# Designing a minibinder for a PucR helix-turn-helix protein

Our target is a bacterial PucR C-terminal helix-turn-helix domain-containing protein.

Target sequence: MPQVAARITSDQEKWLKDYFRTKSAGAEFILPWVVDTFFQAISIIKHTFSDSELALIISAHKNLRIQPENSSKEYLQLRVANACNTKQLHNIYGLSRDTLEAKLTKLTNTDAAALMVWAAAFWVSKNCSADNISEYIRHY

Starting binder sequence: MDKRLQFIADMAQLNDSKEKLRELLEHISMAEKSVIQDADERTAGMSEEIQEMARDAVRAYFKEMRGIVEDVIDAL

Modelled complex:
């Protein structure tokens, strides 16, 4: 049985338990997994991608449009490919495009979803700018 | 500080563009669909009741996420 990589807060656990009212053998596995989805995913993502790769991914999400029928992984792949093709961001950040795209391909659906929302959230925060991307990555 | 409270604090600093906030809601809804796919894979071979409990847990989490953004939109 894999080790639980993350813990939930007591407030998160209380909210989840209040919502469902029961525990079963399956629920004991499902509740920690749901919590891991977005509460711990940033840490896992930071271990998977370099700071330069994360900065590129955030930069690629400046225009927050979603295409219908894309999965989160497909959307990430498209945004990154567009940024590399049109703005040469991989050259600007001094990174290998092939390495970055391979890492994106290996993401689970859950990690891709977390990365997508995390990158998009930067551009809706107050005072977002390209100059603040490094601080966002370091802070979170 | 735990990751949920930090993420909520980040969302509380949202800018005042309703258009950007609605696009973020679309991202959150796309994320929910992707996580439900993983929930279905993780519960494969379990009872239908457990599978539906997993989907409902994911839906409840993302409903809370959207609710935070919707409250900001409504305040603008």
């Amino acid at each position: 049985m894999p080790q639980v990589a993350a813990r939930i807060t007591s407030d998160q656990e209380k909210w989840l338990k209040d919502y469902f009212r029961t525990k079963s053998a399956g629920a004991e596995f499902i509740l920690p997994w749901v919590v891991d989805t977005f509460f711990q995913a940033i840490s896992i993502i930071k271990h998977t991608f370099s700071d330069s790769e994360l900065a590129l991914i955030i930069s690629a999400h400046k225009n927050l449009r979603i295409q219908p029928e894309n999965s989160s992984k497909e959307y990430l792949q498209l945004r990154v490919a567009n940024a590399c093709n049109t703005k040469q961001l991989h050259n600007i950040y001094g990174l290998s495009r092939d390495t970055l795209e391979a890492k994106l391909t290996k993401l689970t659906n859950t990690d891709a979803a977390a990365l997508m929302v995390w990158a998009a959230a930067f551009w809706v925060s107050k005072n977002c700018s390209a100059d603040n991307i490094s601080e966002y990555i370091r802070h979170y | 500080m735990d990751k949920r409270l930090q993420f909520i604090a980040d969302m509380a600093q949202l800018n005042d563009s309703k258009e950007k906030l609605r696009e973020l809601l679309e991202h959150i809804s796309m994320a929910e669909k992707s996580v439900i796919q993983d929930a279905d894979e993780r519960t494969a071979g379990m009872s239908e009741e457990i599978q539906e409990m997993a989907r409902d847990a994911v839906r409840a989490y993302f409903k809370e996420m959207r609710g935070i953004v919707e409250d900001v939109i409504d305040a603008l």

Every structure and outcome here is computed rather than measured, so treat any effect on binding as a model's plausible guess.

## 1. Binder positions 10 and 31

We change Asp10 to Asn and Ala31 to Leu, and the mutant ranks worse than the starting design. Originally, Asp10 in helix 1 hydrogen-bonds to target Tyr140, and Ala31 in helix 2 rests against target Ala113. Leucine may be too bulky there, but with no reliable pose we cannot see its contacts. The starting design stays as the current lead.

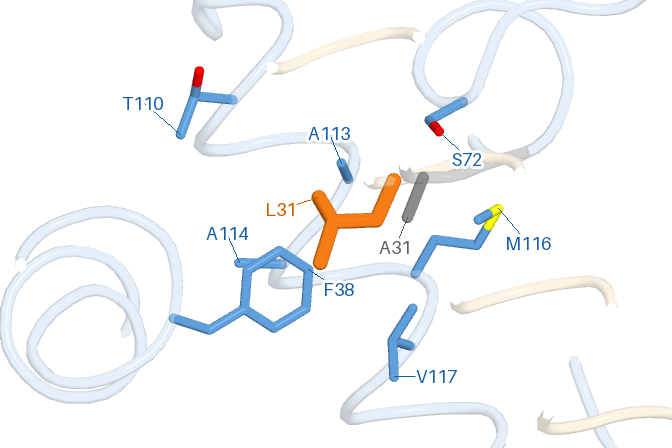
Ala31 to Leu, overlaid on the earlier pose near target Ala113 and Val117, with the old side chain gray, the new one orange and target residues blue. Only one of the repeated predictions is pictured each time, with dashes for its possible hydrogen bonds; the text goes by what most predictions agree on, which may be fewer bonds.

## 2. Binder positions 3, 7, 31 and 65

Take Lys3 to Ala, Phe7 to Leu, Ala31 to His and Met65 to Lys. This mutant ranks far lower, again without a trustworthy pose. In the current lead, Lys3 and Phe7 only graze the target, while Met65 in helix 3 packs against target Phe38. A charge beside that ring could be costly, as could crowding position 31.

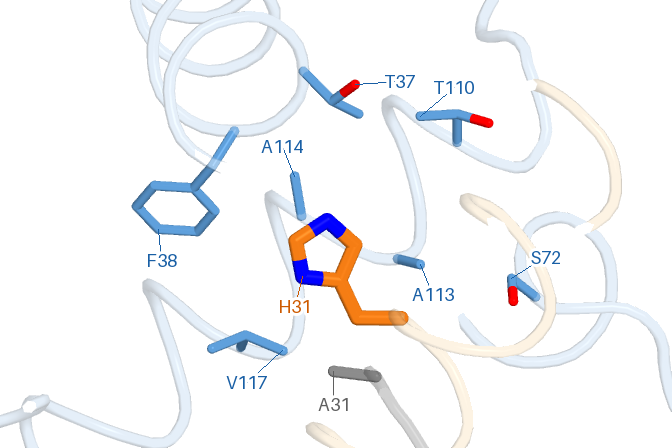
Ala31 to His, with target Thr110, Ala113 and Val117.

## 3. Binder positions 7, 21, 38 and 41

With Phe7 to Arg, Leu21 to Asn, Asp38 to Thr and Glu41 to Ile, the mutant is far inferior by the score. Of the replaced residues, only Asp38 is closely engaged, hydrogen-bonding to target Asn109 and Thr110. The model cannot place this binder confidently, so the cause stays open.

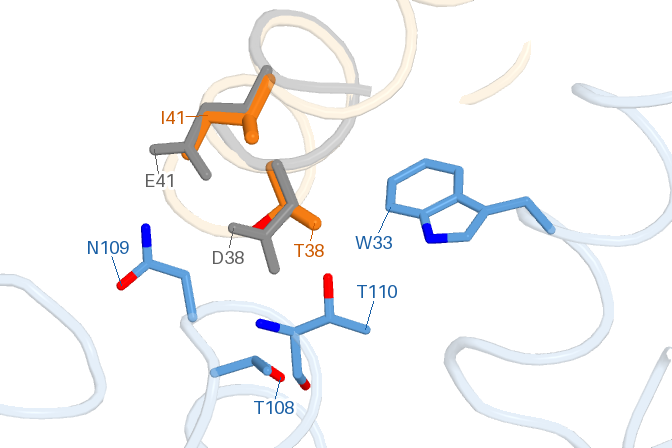
Asp38 to Thr and Glu41 to Ile, overlaid on the earlier pose near target Trp33, Asn109 and Thr110.

## 4. Binder positions 15 and 20

We change Asn15 to Ser and Lys20 to Asn. The mutant ranks far better and becomes the current lead, carrying both changes forward.

In the loop after helix 1, Ser15 keeps a hydrogen bond to the backbone of target Val124 but gives up asparagine's other contacts. Where Lys20 only brushed the surface, Asn20 settles against target Trp123 and Val124. The pose shifts, bringing binder Phe7 onto target Phe122 and binder Met11 onto target Ser125 and Tyr136, at the expense of packing on target Leu64. Perhaps the shorter side chains let helix 1 seat more closely, though we cannot separate their contributions.

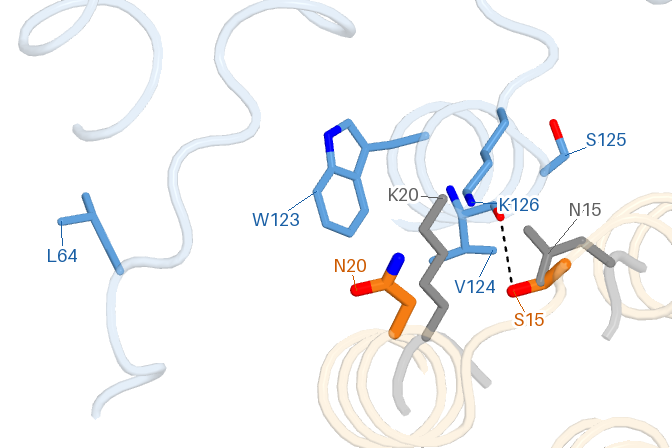
Asn15 to Ser and Lys20 to Asn, with target Trp123, Val124 and Lys126.

## 5. Binder positions 10, 21, 37 and 44

Here we have Asp10 to Asn, Leu21 to Glu, Gln37 to Lys and Ala44 to Ile, which together rank far worse than the current lead. Asn10 touches target Tyr140 without the old hydrogen bond, Glu21 loses leucine's faint contact with target Val124, and binder Asn20 leaves target Trp123. Positions 37 and 44 remain peripheral. These modest differences hardly explain so large a drop.

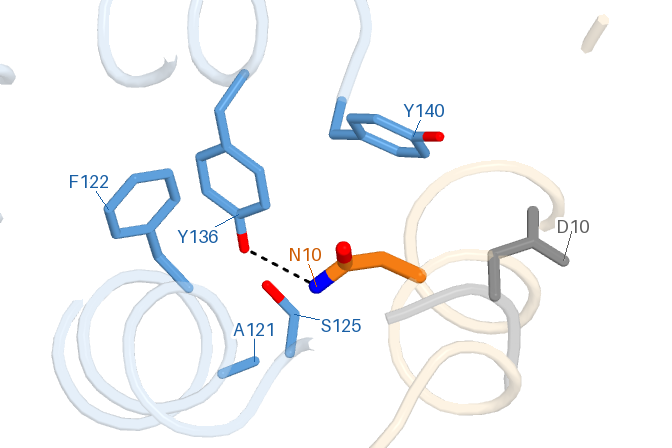
Asp10 to Asn near target Tyr136 and Tyr140, with the old binder overlaid on the new pose.

## 6. Binder positions 7, 26, 35 and 46

Now consider Phe7 to Val, Glu26 to Trp, Val35 to Asn and Met46 to His. The result is inferior by the score. Valine keeps target Trp118 and Tyr140 but loses Ala121 and Phe122, suggesting that it underfills this aromatic patch. Trp26 gains target Ile66, Asn35 stays marginal, and His46 loses methionine's contacts with target Glu13 and Leu16. As the pose moves, binder His27 also loses its hydrogen bond to target Tyr75.

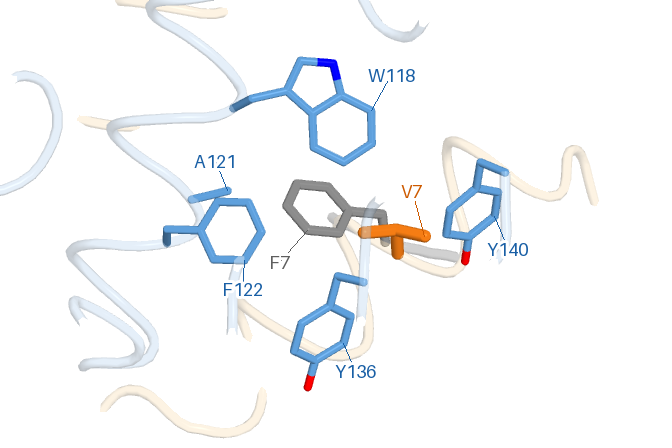
Phe7 to Val, with target Trp118, Ala121, Phe122 and Tyr140.

## 7. Binder positions 38 and 57

Changing Asp38 to Ser and Ala57 to Val leaves the ranking about level, so we keep the current lead. Ser38 gives up the hydrogen bond to target Thr110 and lies against Trp33. In a shifted pose, Val57 on helix 3 trades target Ala27, Ile30 and Leu31 for Leu16 and Val34. The Asp38 hydrogen bond looks dispensable, unless the new packing compensates.

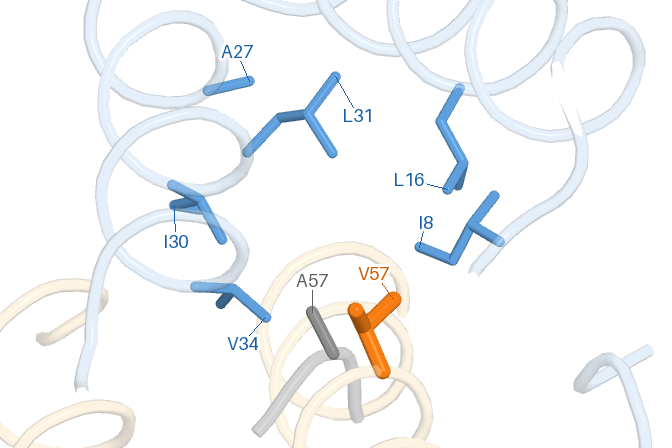
Ala57 to Val, with target Leu16, Ala27, Ile30, Leu31 and Val34.

## 8. Binder positions 7, 15, 26 and 61

This mutant combines Phe7 to Trp, Ser15 to Ala, Glu26 to Ile and Tyr61 to Trp. It ranks about the same and is set aside. Trp7 keeps target Trp118 and Tyr140 while exchanging Ala121 and Phe122 for Phe38, Ile42 and Val117, so another large ring seems acceptable. Ala15 touches target Val124 without serine's hydrogen bond, Ile26 meets target Ile66, and Trp61 swaps target Leu31 for Val34. Gains and losses may simply cancel.

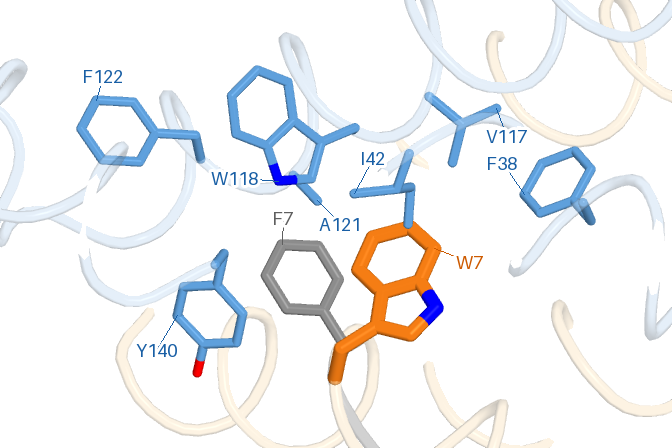
Phe7 to Trp, with target Phe38, Ile42, Val117, Trp118 and Tyr140.

## 9. Binder positions 14 and 38

With Leu14 to Thr and Asp38 to Leu, the ranking is essentially unchanged, and the current lead stands. Leu14 simply packs against target Ser125, whereas Thr14 hydrogen-bonds to it and pairs its backbone with that of target Lys126. Leu38, lacking a polar group, loses the bond to target Thr110. We may be trading one polar anchor for another.

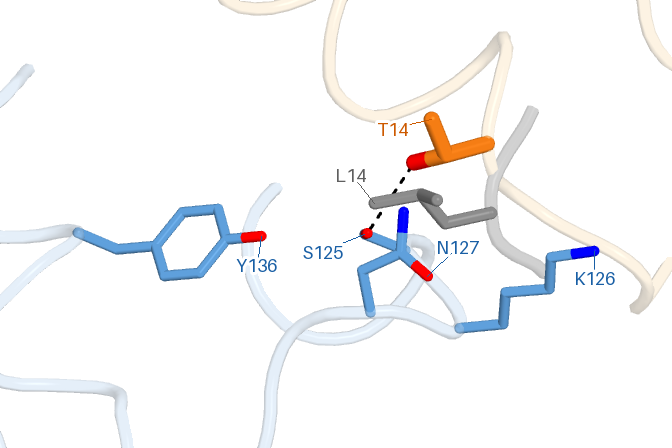
Leu14 to Thr, with target Ser125, Lys126 and Asn127.

## 10. Binder positions 15, 33, 38 and 42

We change Ser15 to Asn, Lys33 to Val, Asp38 to Asn and Arg42 to Tyr, and the mutant ranks far lower. Yet Asn15 still bonds to target Val124, Asn38 to target Thr110, and Tyr42 still meets target Trp33. Val33 loses only a glancing contact. Elsewhere, binder Ile28 leaves target Val117, and binder Ser34 loses its bond to the backbone of target Ser72. Those indirect losses may contribute, but the explanation is incomplete.

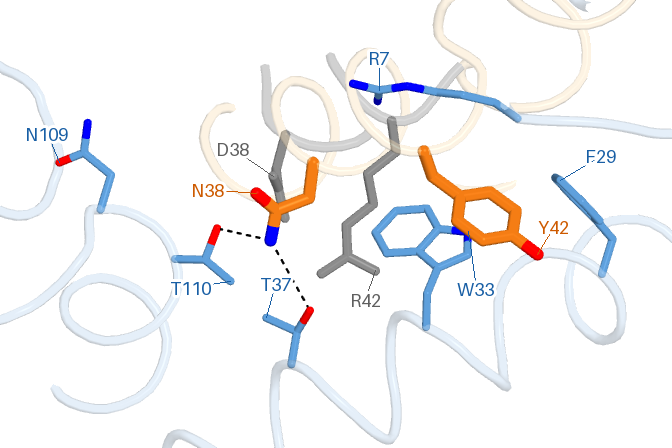
Arg42 to Tyr and Asp38 to Asn, with target Trp33, Asn109 and Thr110.

## 11. Binder positions 16, 26, 50 and 62

Take Asp16 to Glu, Glu26 to Val, Ile50 to Trp and Phe62 to Ala. Together they rank worse. Glu16 preserves the salt bridge to target Lys126, Val26 picks up target Ile66, and Trp50 reaches target Gly26 and Ile30, where isoleucine had no stable contact. Ala62, however, no longer touches target Phe38. Losing that aromatic partner plausibly outweighs the additions.

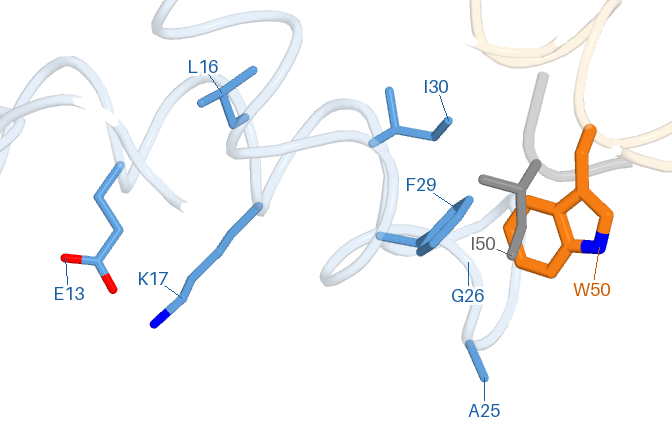
Ile50 to Trp, with target Gly26, Phe29 and Ile30.

## 12. Binder positions 27 and 46

The changes are His27 to Asp and Met46 to Leu, and the mutant is far inferior by the score. From helix 2, His27 packs against target Ile66, Tyr75, Met116 and Ala120 and hydrogen-bonds to Tyr75. Aspartate merely skims this region, and a short, charged side chain probably suits such a hydrophobic surface poorly. Leu46 moves from target Glu13 and Leu16 to Ile8, and helix 1 sheds contacts as the pose shifts.

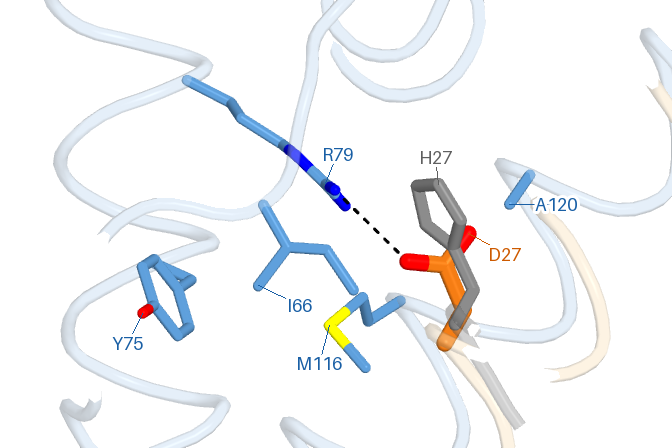
His27 to Asp, with target Ile66, Tyr75, Arg79, Met116 and Ala120.

## 13. Binder positions 38 and 42

Pairing Asp38 to Glu with Arg42 to Ile gives a mutant that ranks lower. Glu38 keeps the bond to target Thr110 but loses packing on Asn109, and Ile42 still touches target Trp33. Since position 38 has tolerated serine and leucine, suspicion falls on position 42. Arginine's flat, charged tip can interact favorably with a tryptophan ring, though the contacts do not establish that here.

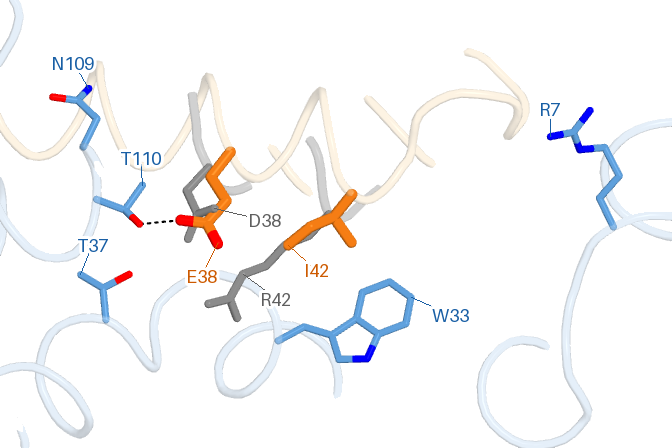
Arg42 to Ile and Asp38 to Glu, with target Trp33, Asn109 and Thr110.

## 14. Binder positions 2, 16, 21 and 44

We change Asp2 to Arg, Asp16 to Tyr, Leu21 to Ile and Ala44 to Ile. This ranks far worse and yields no dependable pose. Tyrosine cannot reproduce the salt bridge from Asp16 to target Lys126, which is one possible cause. The other replaced residues scarcely meet the target, though changing them could disturb the binder's own fold.

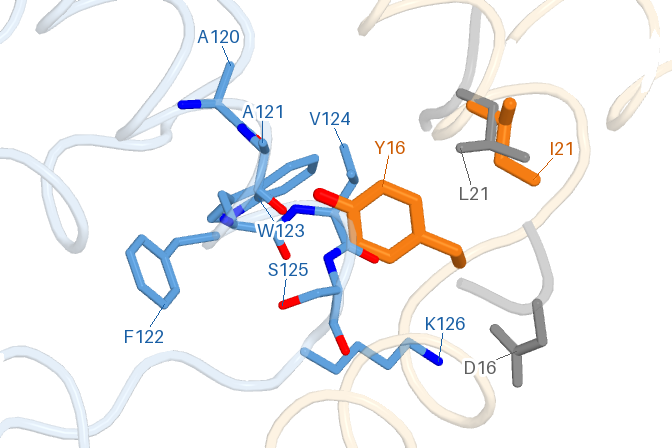
Asp16 to Tyr and Leu21 to Ile, overlaid on the earlier pose near target Val124 and Lys126.

## 15. Binder positions 34 and 62

With Ser34 to Leu and Phe62 to Leu, the mutant ranks far lower. Ser34 hydrogen-bonds to both the backbone and side chain of target Ser72. Leucine can only pack there, against target Ser71, Ser72 and Ala113, and binder His27 loses target Tyr75 as well. Leu62 still reaches target Phe38, so the disrupted polar fit at position 34 is the likelier cause.

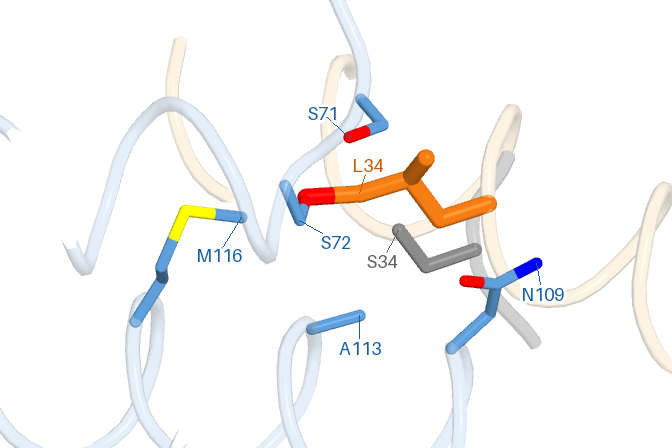
Ser34 to Leu, with target Ser71, Ser72 and Ala113.

## 16. Binder positions 3, 4, 14 and 23

We change Lys3 to Arg, Arg4 to Phe, Leu14 to Met and Glu23 to Arg. The mutant is far superior by the score and becomes the current lead, with all these changes retained.

Arg4 formed a salt bridge with target Asp36 and touched Phe39. In a shifted pose, Phe4 nestles among target Phe38, Ala41, Ala114, Val117 and Trp118. Burying a ring in that hydrophobic pocket is an appealing explanation, but the other changes also add contacts. Arg3 packs against target Ile42, despite the like charge of nearby Lys46. Met14 keeps target Ser125 and adds a backbone hydrogen bond with Lys126. Arg23 reaches target Leu64 and Arg65, where glutamate had no lasting contact. Meanwhile, binder Met11 gains target Tyr140 as binder Asp10 loses its bond to that residue.

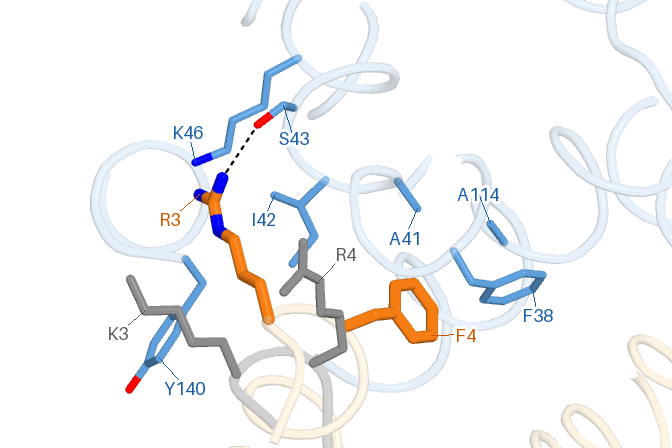
Arg4 to Phe and Lys3 to Arg, with target Phe38, Ala41, Ile42, Lys46 and Ala114.

## 17. Binder positions 2, 20, 26 and 42

Now take Asp2 to Gly, Asn20 to Gln, Glu26 to Asp and Arg42 to Met. This mutant ranks far worse than the current lead. Gly2 loses target Phe39, Gln20 keeps target Val124 but loses Leu64, and Asp26 stays on target Ile66. Met42 adds target Ile8 and Leu16 to Trp33, yet the pose shifts and binder Met11, Arg23 and Ala39 each lose packing. These scattered losses may add up.

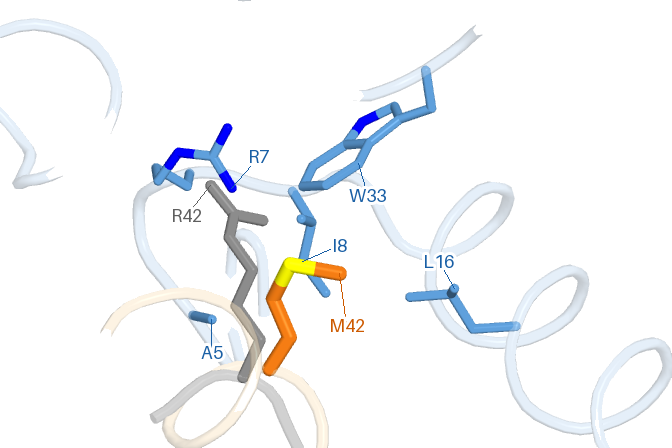
Arg42 to Met near target Ile8, Leu16 and Trp33, with the old binder overlaid on the new pose.

## What this target wants from a binder

The best design overall is mutant 16, which also carries Ser15 and Asn20 from mutant 4. It ranks far higher than the start, with a confidently predicted interface.

Final binder sequence: MDRFLQFIADMAQMSDSKENLRRLLEHISMAEKSVIQDADERTAGMSEEIQEMARDAVRAYFKEMRGIVEDVIDAL

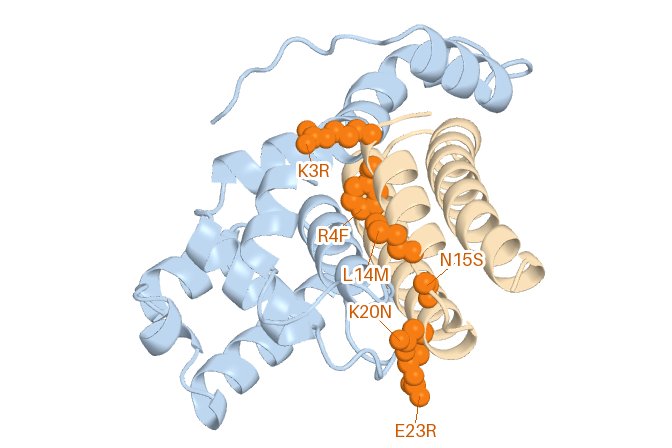
The final complex, with the target pale blue, the binder pale orange and side chains that differ from the start as orange spheres.

On helix 1, the predictions favor large hydrophobic side chains: Phe4 in the pocket by target Phe38 and Trp118, an aromatic ring at position 7, and Met11 against target Phe122, Tyr136 and Tyr140. Just beyond, they favor Met14, compact Ser15 and Asn20, and an acidic residue at 16, together following target Val124 to Lys126.

On helix 2, they favor Arg23 beside target Leu64, His27 and Met30 against target Ile66 and Met116, a small residue at 31, Ser34 bonding to target Ser72, and Arg42 on target Trp33. On helix 3, Tyr61, Phe62 and Met65 cover target Phe38. Binder position 38 appears more forgiving.

They argue against bulk at binder positions 31 and 34, aspartate at 27, shrinking the rings at 7 and 62, and replacing Leu21 or Arg42. Because the changes come in groups, each of these preferences remains an inference.